Interviewer: What is the target, and where does the binder sit?

Designer: It is a STAS/SEC14 domain-containing protein from Pseudoalteromonas. The binder, a nanobody, sits against a strand near its N-terminus and a neighbouring helix. All structures and binding changes here are computed, not measured in a laboratory.

Interviewer: The target sequence is: MQTLSTSITYDESTSLVMMTLRGVVTAEDVIKTYQRANQYAQDYKSSKLLIDVTELEHNFAAIDIVSLMPKVANALQNIKLARVVSFDGYMHDLFLQKAKRFGITVENFDCFKSAKLWLSNA

The starting nanobody is: EVQLLESGGGLVQPGGSLRLSCAASGFTLSLYAMSWVRQAPGKGPEWVSGITAIEDTTYYADSVQGRFTISRDNSKNTLYLQMNSLRAEDTAVYYCARGLAVYTDDPEALGESDSRGQGTLVTVSS

Predicted complex (target, then binder):
């Protein structure tokens, strides 16, 4: 499972857009991923995004997180983002730190239940 | 309530064509991924074709690629399957199904569904 695999689901009852990523992601893939997520959120008239990156591996350096962030922040201007992450990678913590500095409303979680609960709180 | 109503099936000779329709109610068709799934007598279900929500990316099983075309008309909330160059092995009950995922880059995963209709029978016989 080296190639990036993406799926999106939508829960009408909670207005939740959920995205799952698996495999290896480049910096450009990250940008495209959040741009697609924003497109779906806009079309569903939703401001809530949950992204599951527990099975994601990064094919880029940590410094590239800084360079990709302006485009990601632009895509997420009106989105509350919950990221479900694995314990075994500092890249997810670095992403969170930089995303917050760029003004993204974002938190990382280790389970779906807490992520969904946080998204349900206005 | 989500409802899907297939129509357009019938008896057709090999090499012929049919267009199946699926009228959707209780949801906006364009906001969901949709698939056609078929089941031949005595066999398990087979995913035939799918279309993603929003982006309208289309996918086909190898067995129908180049012969079948999935499409939708959002103004009528209706999904279609144009079937050309029909073969005896295309004989099956055809179902439209609403996908669990609204987008995926794994085409066969579009066939995983939370709702489907009662089906329409296509018989291809010489």
């Amino acid at each position: 499972m080296q190639t990036l695999s993406t799926s999106i689901t939508y829960d009408e009852s909670t207005s939740l857009v959920m995205m799952t990523l698996r495999g290896v992601v480049t910096a450009e893939d990250v940008i495209k991923t959040y741009q697609r997520a924003n497109q779906y959120a806009q079309d569903y008239k939703s401001s809530k995004l949950l992204i599951d990156v527990t099975e994601l591996e990064h094919n880029f350096a940590a410094i590239d997180i800084v360079s990709l962030m302006p485009k990601v922040a632009n895509a997420l201007q009106n989105i509350k983002l919950a990221r479900v992450v694995s314990f075994d990678g500092y890249m997810h913590d670095l992403f969170l730190q930089k995303a917050k500095r760029f003004g993204i409303t974002v938190e990382n979680f280790d389970c779906f239940k807490s992520a969904k609960l946080w998204l349900s709180n206005a | 309530e989500v409802q899907l109503l297939e129509s357009g099936g019938g008896l057709v000779q090999p090499g012929g064509s049919l267009r199946l329709s699926c009228a959707a109610s209780g949801f906006t068709l364009s906001l969901y991924a949709m698939s056609w799934v078929r089941q031949a007598p005595g066999k398990g279900p087979e995913w035939v074709s799918g279309i993603t929500a929003i982006e309208d990316t289309t996918y086909y099983a190898d067995s129908v690629q180049g012969r079948f075309t999935i499409s939708r008309d959002n103004s009528k909330n209706t999904l279609y399957l144009q079937m050309n160059s029909l073969r005896a092995e295309d004989t099956a009950v055809y179902y439209c199904a609403r996908g669990l995922a609204v987008y995926t880059d794994d085409p066969e995963a579009l066939g995983e569904s939370d709702s489907r209709g009662q089906g329409t029978l296509v018989t291809v016989s010489s």

Numbering runs sequentially along each chain, with no antibody scheme. How do they meet?

Designer: In CDR3, Val102 and Tyr103 make backbone hydrogen bonds with target Ile8, as Asp105 does with target Thr6. CDR1 and CDR2 lean on the helix, where binder Glu55 forms a salt bridge with target Arg36.

Interviewer: Gain, loss or no change from T52V+L100K?

Designer: A large predicted gain, making this candidate the baseline. In CDR2, Val52 grazes target Tyr40, where threonine has no lasting contact. In CDR3, Lys100 only brushes target Thr9, as leucine does. Such faint contacts don't explain the gain.

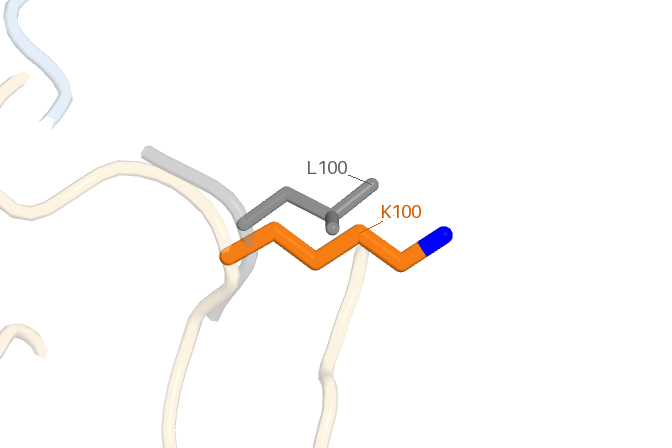
L100K, with no target residue near enough to draw; close-ups show old side chains gray, new ones orange and target residues blue. Dashes in these pictures mark polar contacts in a single prediction; the description keeps to bonds found in a majority of the models.

Interviewer: Is Y32K+V102I an upgrade?

Designer: No, a major predicted downgrade. In CDR1, Tyr32 hydrogen-bonds to target Glu12, whereas lysine merely grazes target Tyr44. Ile102 keeps valine's backbone bond and its packing against target Ile8, Thr9, Tyr40 and Tyr44. The lost bond or the extra bulk could be responsible.

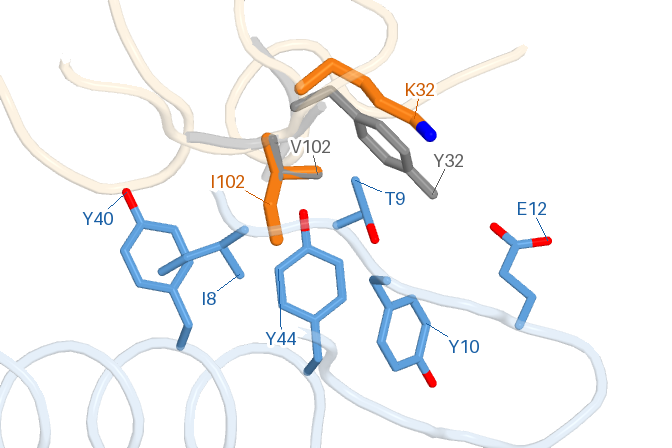
Y32K+V102I beside target Ile8, Glu12, Tyr40 and Tyr44.

Interviewer: Does G111K+S113E tighten or loosen the modelled complex?

Designer: It tightens it, and both mutations join the baseline. Neither CDR3 position has a stable target contact before or after. Elsewhere, binder Leu31 gains packing against target Asp43, and binder Tyr103 a hydrogen bond to target Arg36, so the effect may be indirect.

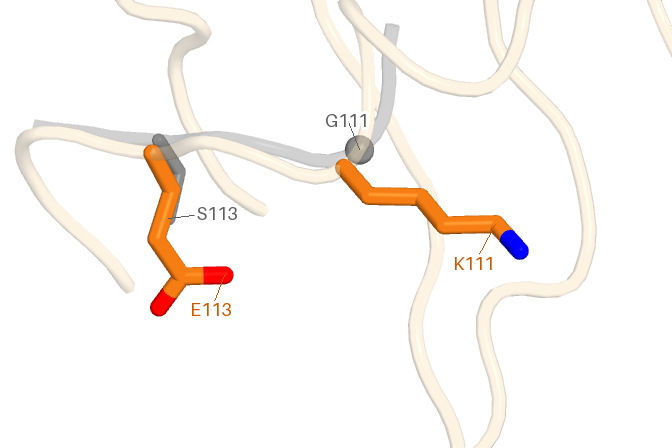
G111K+S113E, with no target residue close enough to show.

Interviewer: Would Y32R+V102Q hurt how this binder sticks?

Designer: Yes, it's predicted to hurt badly. In the baseline, Tyr32 lightly touches target Glu12, and Val102 packs between the target's strand and helix. The candidate cannot be placed reliably, so its contacts are unknown. Polar glutamine may suit that largely hydrophobic spot poorly, though arginine could also contribute.

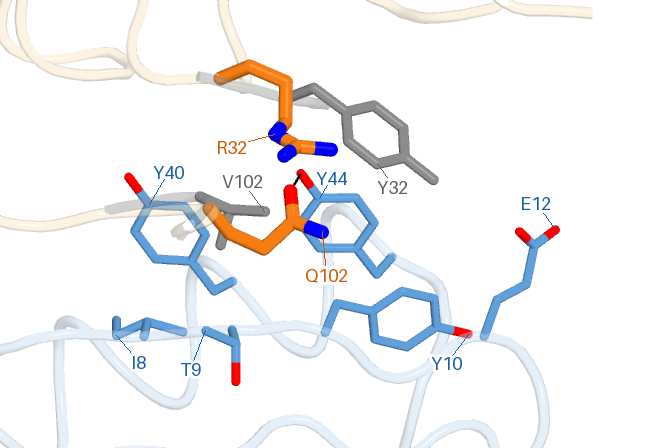
Y32R+V102Q with target Ile8, Glu12, Tyr40 and Tyr44.

Interviewer: Would the A53G candidate bind better or worse than the baseline?

Designer: Much worse, by prediction. The backbone of Ala53 in CDR2 hydrogen-bonds to target Tyr40, which glycine hardly touches. Binder Ile54 also loses its packing against target Tyr44, and binder Glu55 its salt bridge. Glycine allows more backbone freedom, so removing one methyl group may unsettle the whole loop.

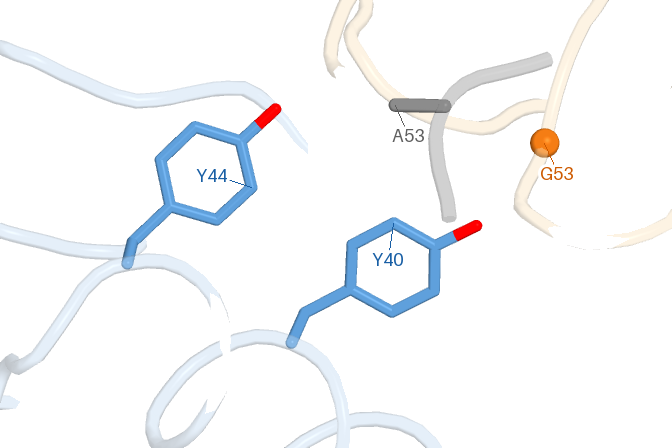
A53G beside target Tyr40 and Tyr44.

Interviewer: Briefly, what is the expected effect of I54R+V102P?

Designer: It's expected to diminish binding sharply. Baseline Ile54 lies against the target helix at Gln39, Tyr40, Asp43 and Tyr44, while Val102 pairs with the strand. No trustworthy arrangement emerges for the candidate. Proline lacks an amide hydrogen and could disrupt strand pairing, but its effect can't be separated from arginine's.

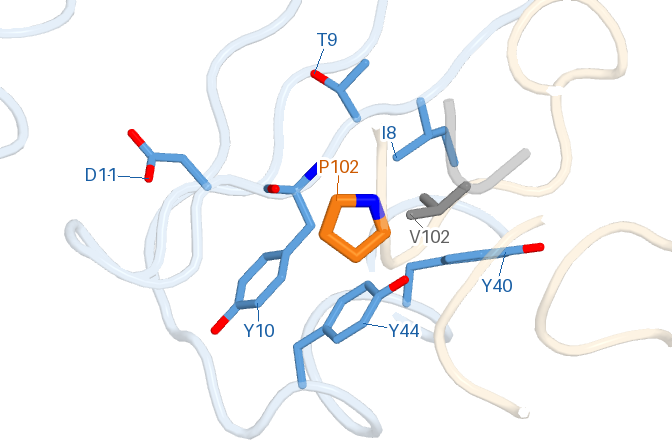
V102P laid onto the earlier design's pose, with target Ile8, Thr9, Tyr40 and Tyr44.

Interviewer: Gain, loss or no change from K100Q+V102L?

Designer: A large predicted loss. Gln100 brushes target Thr9 just as lysine does. Leu102 keeps valine's contacts and also reaches target Tyr10, while binder Tyr103 loses its hydrogen bond to target Arg36. Touching more residues need not mean fitting better, although the removed charge might matter too.

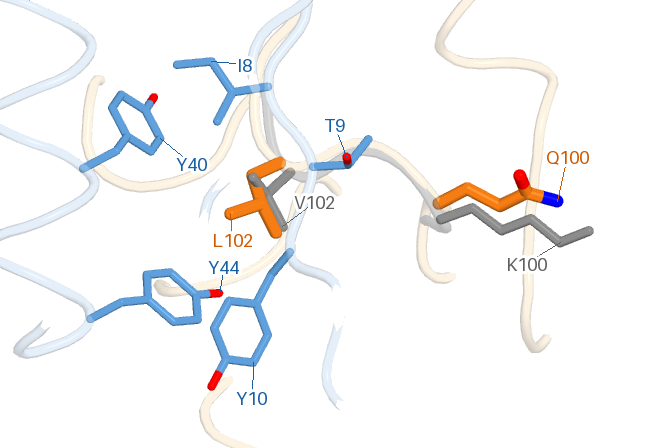
K100Q+V102L near target Ile8, Thr9, Tyr10, Tyr40 and Tyr44.

Interviewer: Is G99P an upgrade?

Designer: Yes, a predicted upgrade, and it enters the baseline. Neither residue at this CDR3 position holds a target contact. Binder Thr104 gains a hydrogen bond to the backbone of target Thr6, but Leu31 loses its packing on target Asp43, and Glu55 and Tyr103 lose hydrogen bonds to target Tyr40 and Arg36, respectively. That exchange doesn't explain the improvement; proline may stiffen the loop in a useful shape.

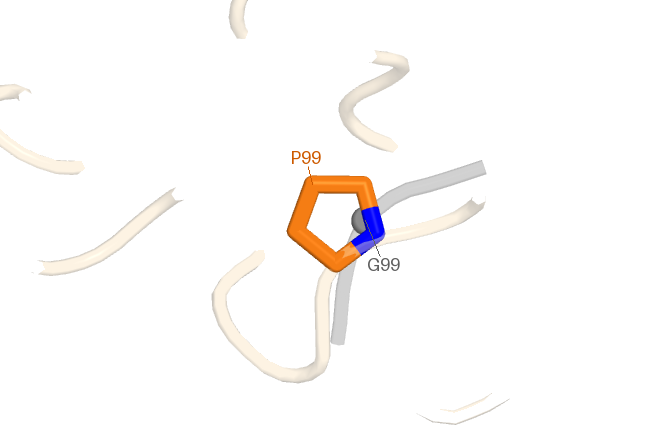
G99P, with no target residue within drawing range.

Interviewer: In the model, does E55R+Y103R tighten or loosen the complex?

Designer: It loosens it greatly. Arg55 loses glutamate's salt bridge and finds no lasting partner. Tyr103 packs against target Thr6, Ile8, Arg36 and Tyr40, whereas Arg103 only skims target Thr6 and Ser7. The binder shifts, shedding further CDR1 and CDR2 contacts. Repulsion from target Arg36 is a plausible cause.

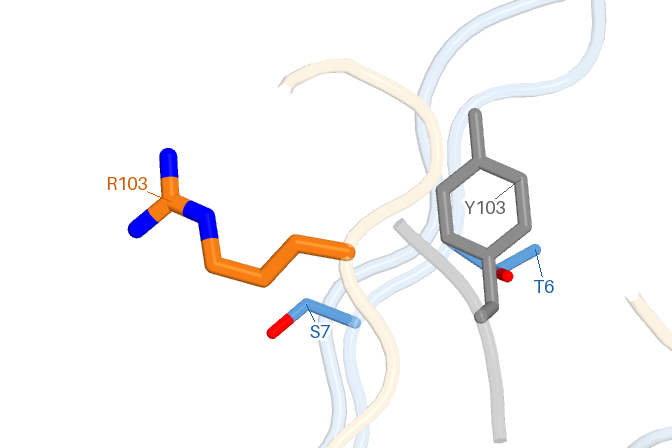
Y103R near target Thr6 and Ser7, with the old binder laid onto the new pose.

Interviewer: Would V52W+D105N hurt binding?

Designer: Yes, the predicted harm is large. Trp52 loses valine's light touch on target Tyr40, and binder Glu55 stops packing there. Asn105 keeps aspartate's hydrogen bonding to target Thr6 and adds a bond to target Leu4, but loses the packing against target Ser5 and Thr6. Either tryptophan's bulk or the missing negative charge could be to blame.

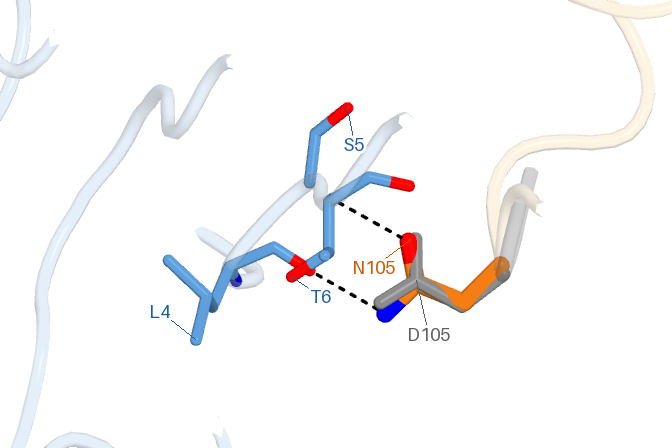
D105N beside target Leu4, Ser5 and Thr6.

Interviewer: Would V102E+Y103M bind better or worse than the baseline?

Designer: Far worse, the prediction says. Both backbone bonds to target Ile8 survive, and Met103 keeps tyrosine's packing partners while adding target Ser7. Glu102, however, loses valine's packing against target Ile8, Tyr40 and Tyr44. This suggests a charge is unwelcome there, without clearing methionine.

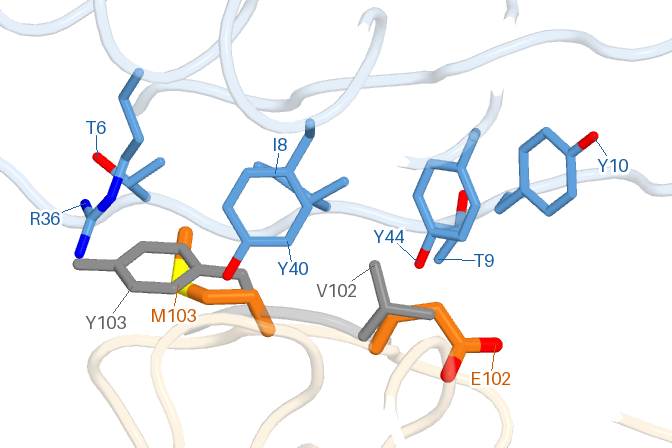
V102E+Y103M among target Thr6, Ile8, Arg36, Tyr40 and Tyr44.

Interviewer: What effect is expected from V102N+D105K?

Designer: Greatly diminished binding is expected. Asn102 keeps the backbone bond but trades valine's packing for a hydrogen bond to target Tyr44. Lys105 gives up aspartate's bonds to target Thr6 and brings a positive charge near target Arg36. Both changes look unfavorable.

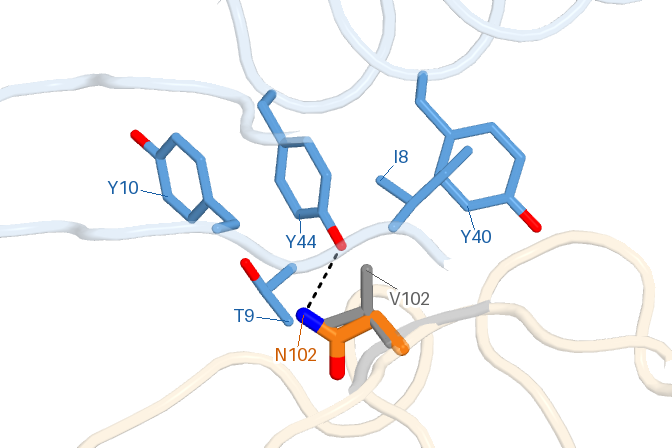
V102N with target Ile8, Thr9, Tyr40 and Tyr44.

Interviewer: Gain, loss or no change from A53V+E55Y?

Designer: A predicted loss. Val53 lacks alanine's backbone bond to target Tyr40. Tyr55 still packs against that ring but cannot form glutamate's salt bridge, and binder Ile54 loses some helix contacts. New interactions, including a salt bridge from binder Arg98 to target Glu12, apparently don't compensate.

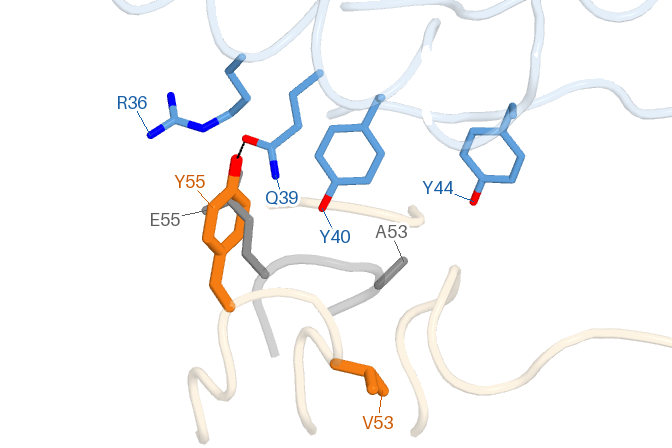
A53V+E55Y beside target Arg36, Gln39, Tyr40 and Tyr44.

Interviewer: Is D105Y an upgrade?

Designer: No, a steep predicted downgrade. Tyrosine keeps the backbone pairing with target Thr6 and packs against target Leu4 and Thr6, but aspartate's side-chain bond to that threonine's backbone disappears. As a lone mutation, it suggests a small, negatively charged side chain suits this end of the strand.

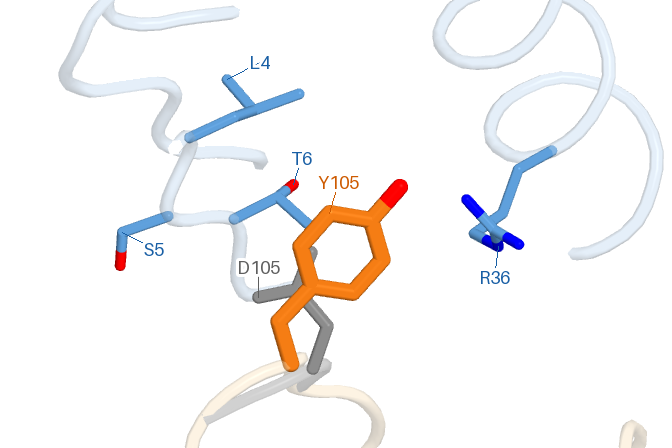
D105Y near target Leu4, Ser5, Thr6 and Arg36.

Interviewer: Does K100R+Y103F tighten or loosen the modelled complex?

Designer: Neither; it is about the same, so the baseline stays. Arg100 grazes target Thr9 like lysine, and Phe103 retains tyrosine's packing and backbone bond. The hydroxyl seems dispensable, unless the two mutations offset each other.

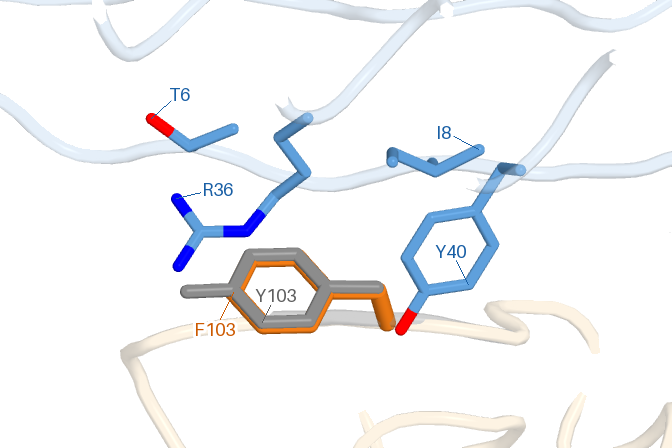
Y103F against target Thr6, Ile8, Arg36 and Tyr40.

Interviewer: Would T104N+D106N hurt the binder's hold?

Designer: Yes, it's predicted to hurt. In CDR3, Asn104 still packs against target Ser7 but swaps threonine's hydrogen bond to the target Thr6 backbone for one to that serine. Asn106 loses aspartate's faint touch on target Ser5, and binder Val102 stops packing against target Tyr44. The loop may sit less snugly.

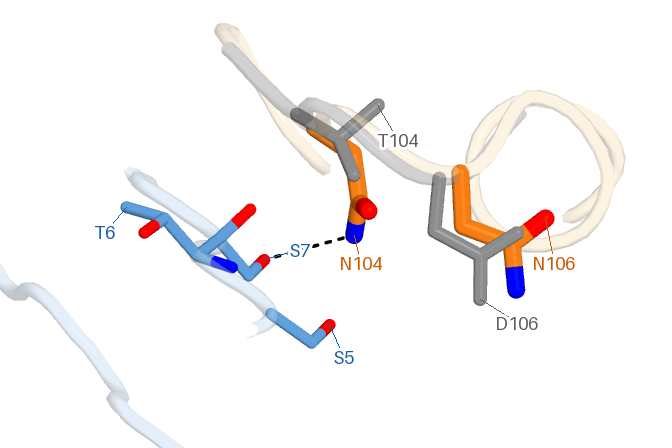
T104N+D106N beside target Ser5, Thr6 and Ser7.

Interviewer: Which design comes out best overall?

Designer: The one carrying T52V+G99P+L100K+G111K+S113E. It is predicted to bind far better than the start, with a confidently modelled interface.

Its sequence is: EVQLLESGGGLVQPGGSLRLSCAASGFTLSLYAMSWVRQAPGKGPEWVSGIVAIEDTTYYADSVQGRFTISRDNSKNTLYLQMNSLRAEDTAVYYCARPKAVYTDDPEALKEEDSRGQGTLVTVSS

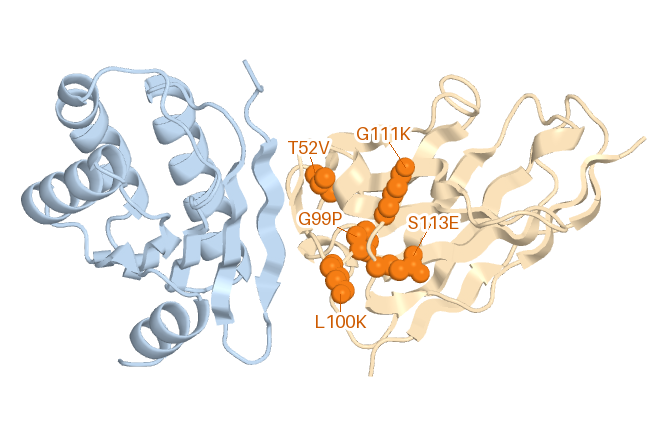
The final complex, target pale blue and binder pale orange, with side chains that differ from the start as orange spheres.

Interviewer: What does this target want from a binder?

Designer: The predictions favor a CDR3 that pairs with the target strand through binder positions 102 to 105. They favor compact, hydrophobic valine at 102, although every replacement there comes with a second mutation. Position 103 appears to suit an aromatic ring, 104 threonine, and 105 aspartate. Against the helix, they favor alanine at binder position 53, hydrophobic packing from Leu31 and Ile54, and Glu55 opposite target Arg36. Binder Tyr32 adds a hydrogen bond to target Glu12.

They disfavor positive charges near target Arg36, glycine at binder position 53, and larger or polar side chains at 102. The predicted gains all come from positions with little or no target contact, which argues for preserving the contact residues and varying the loop residues around them.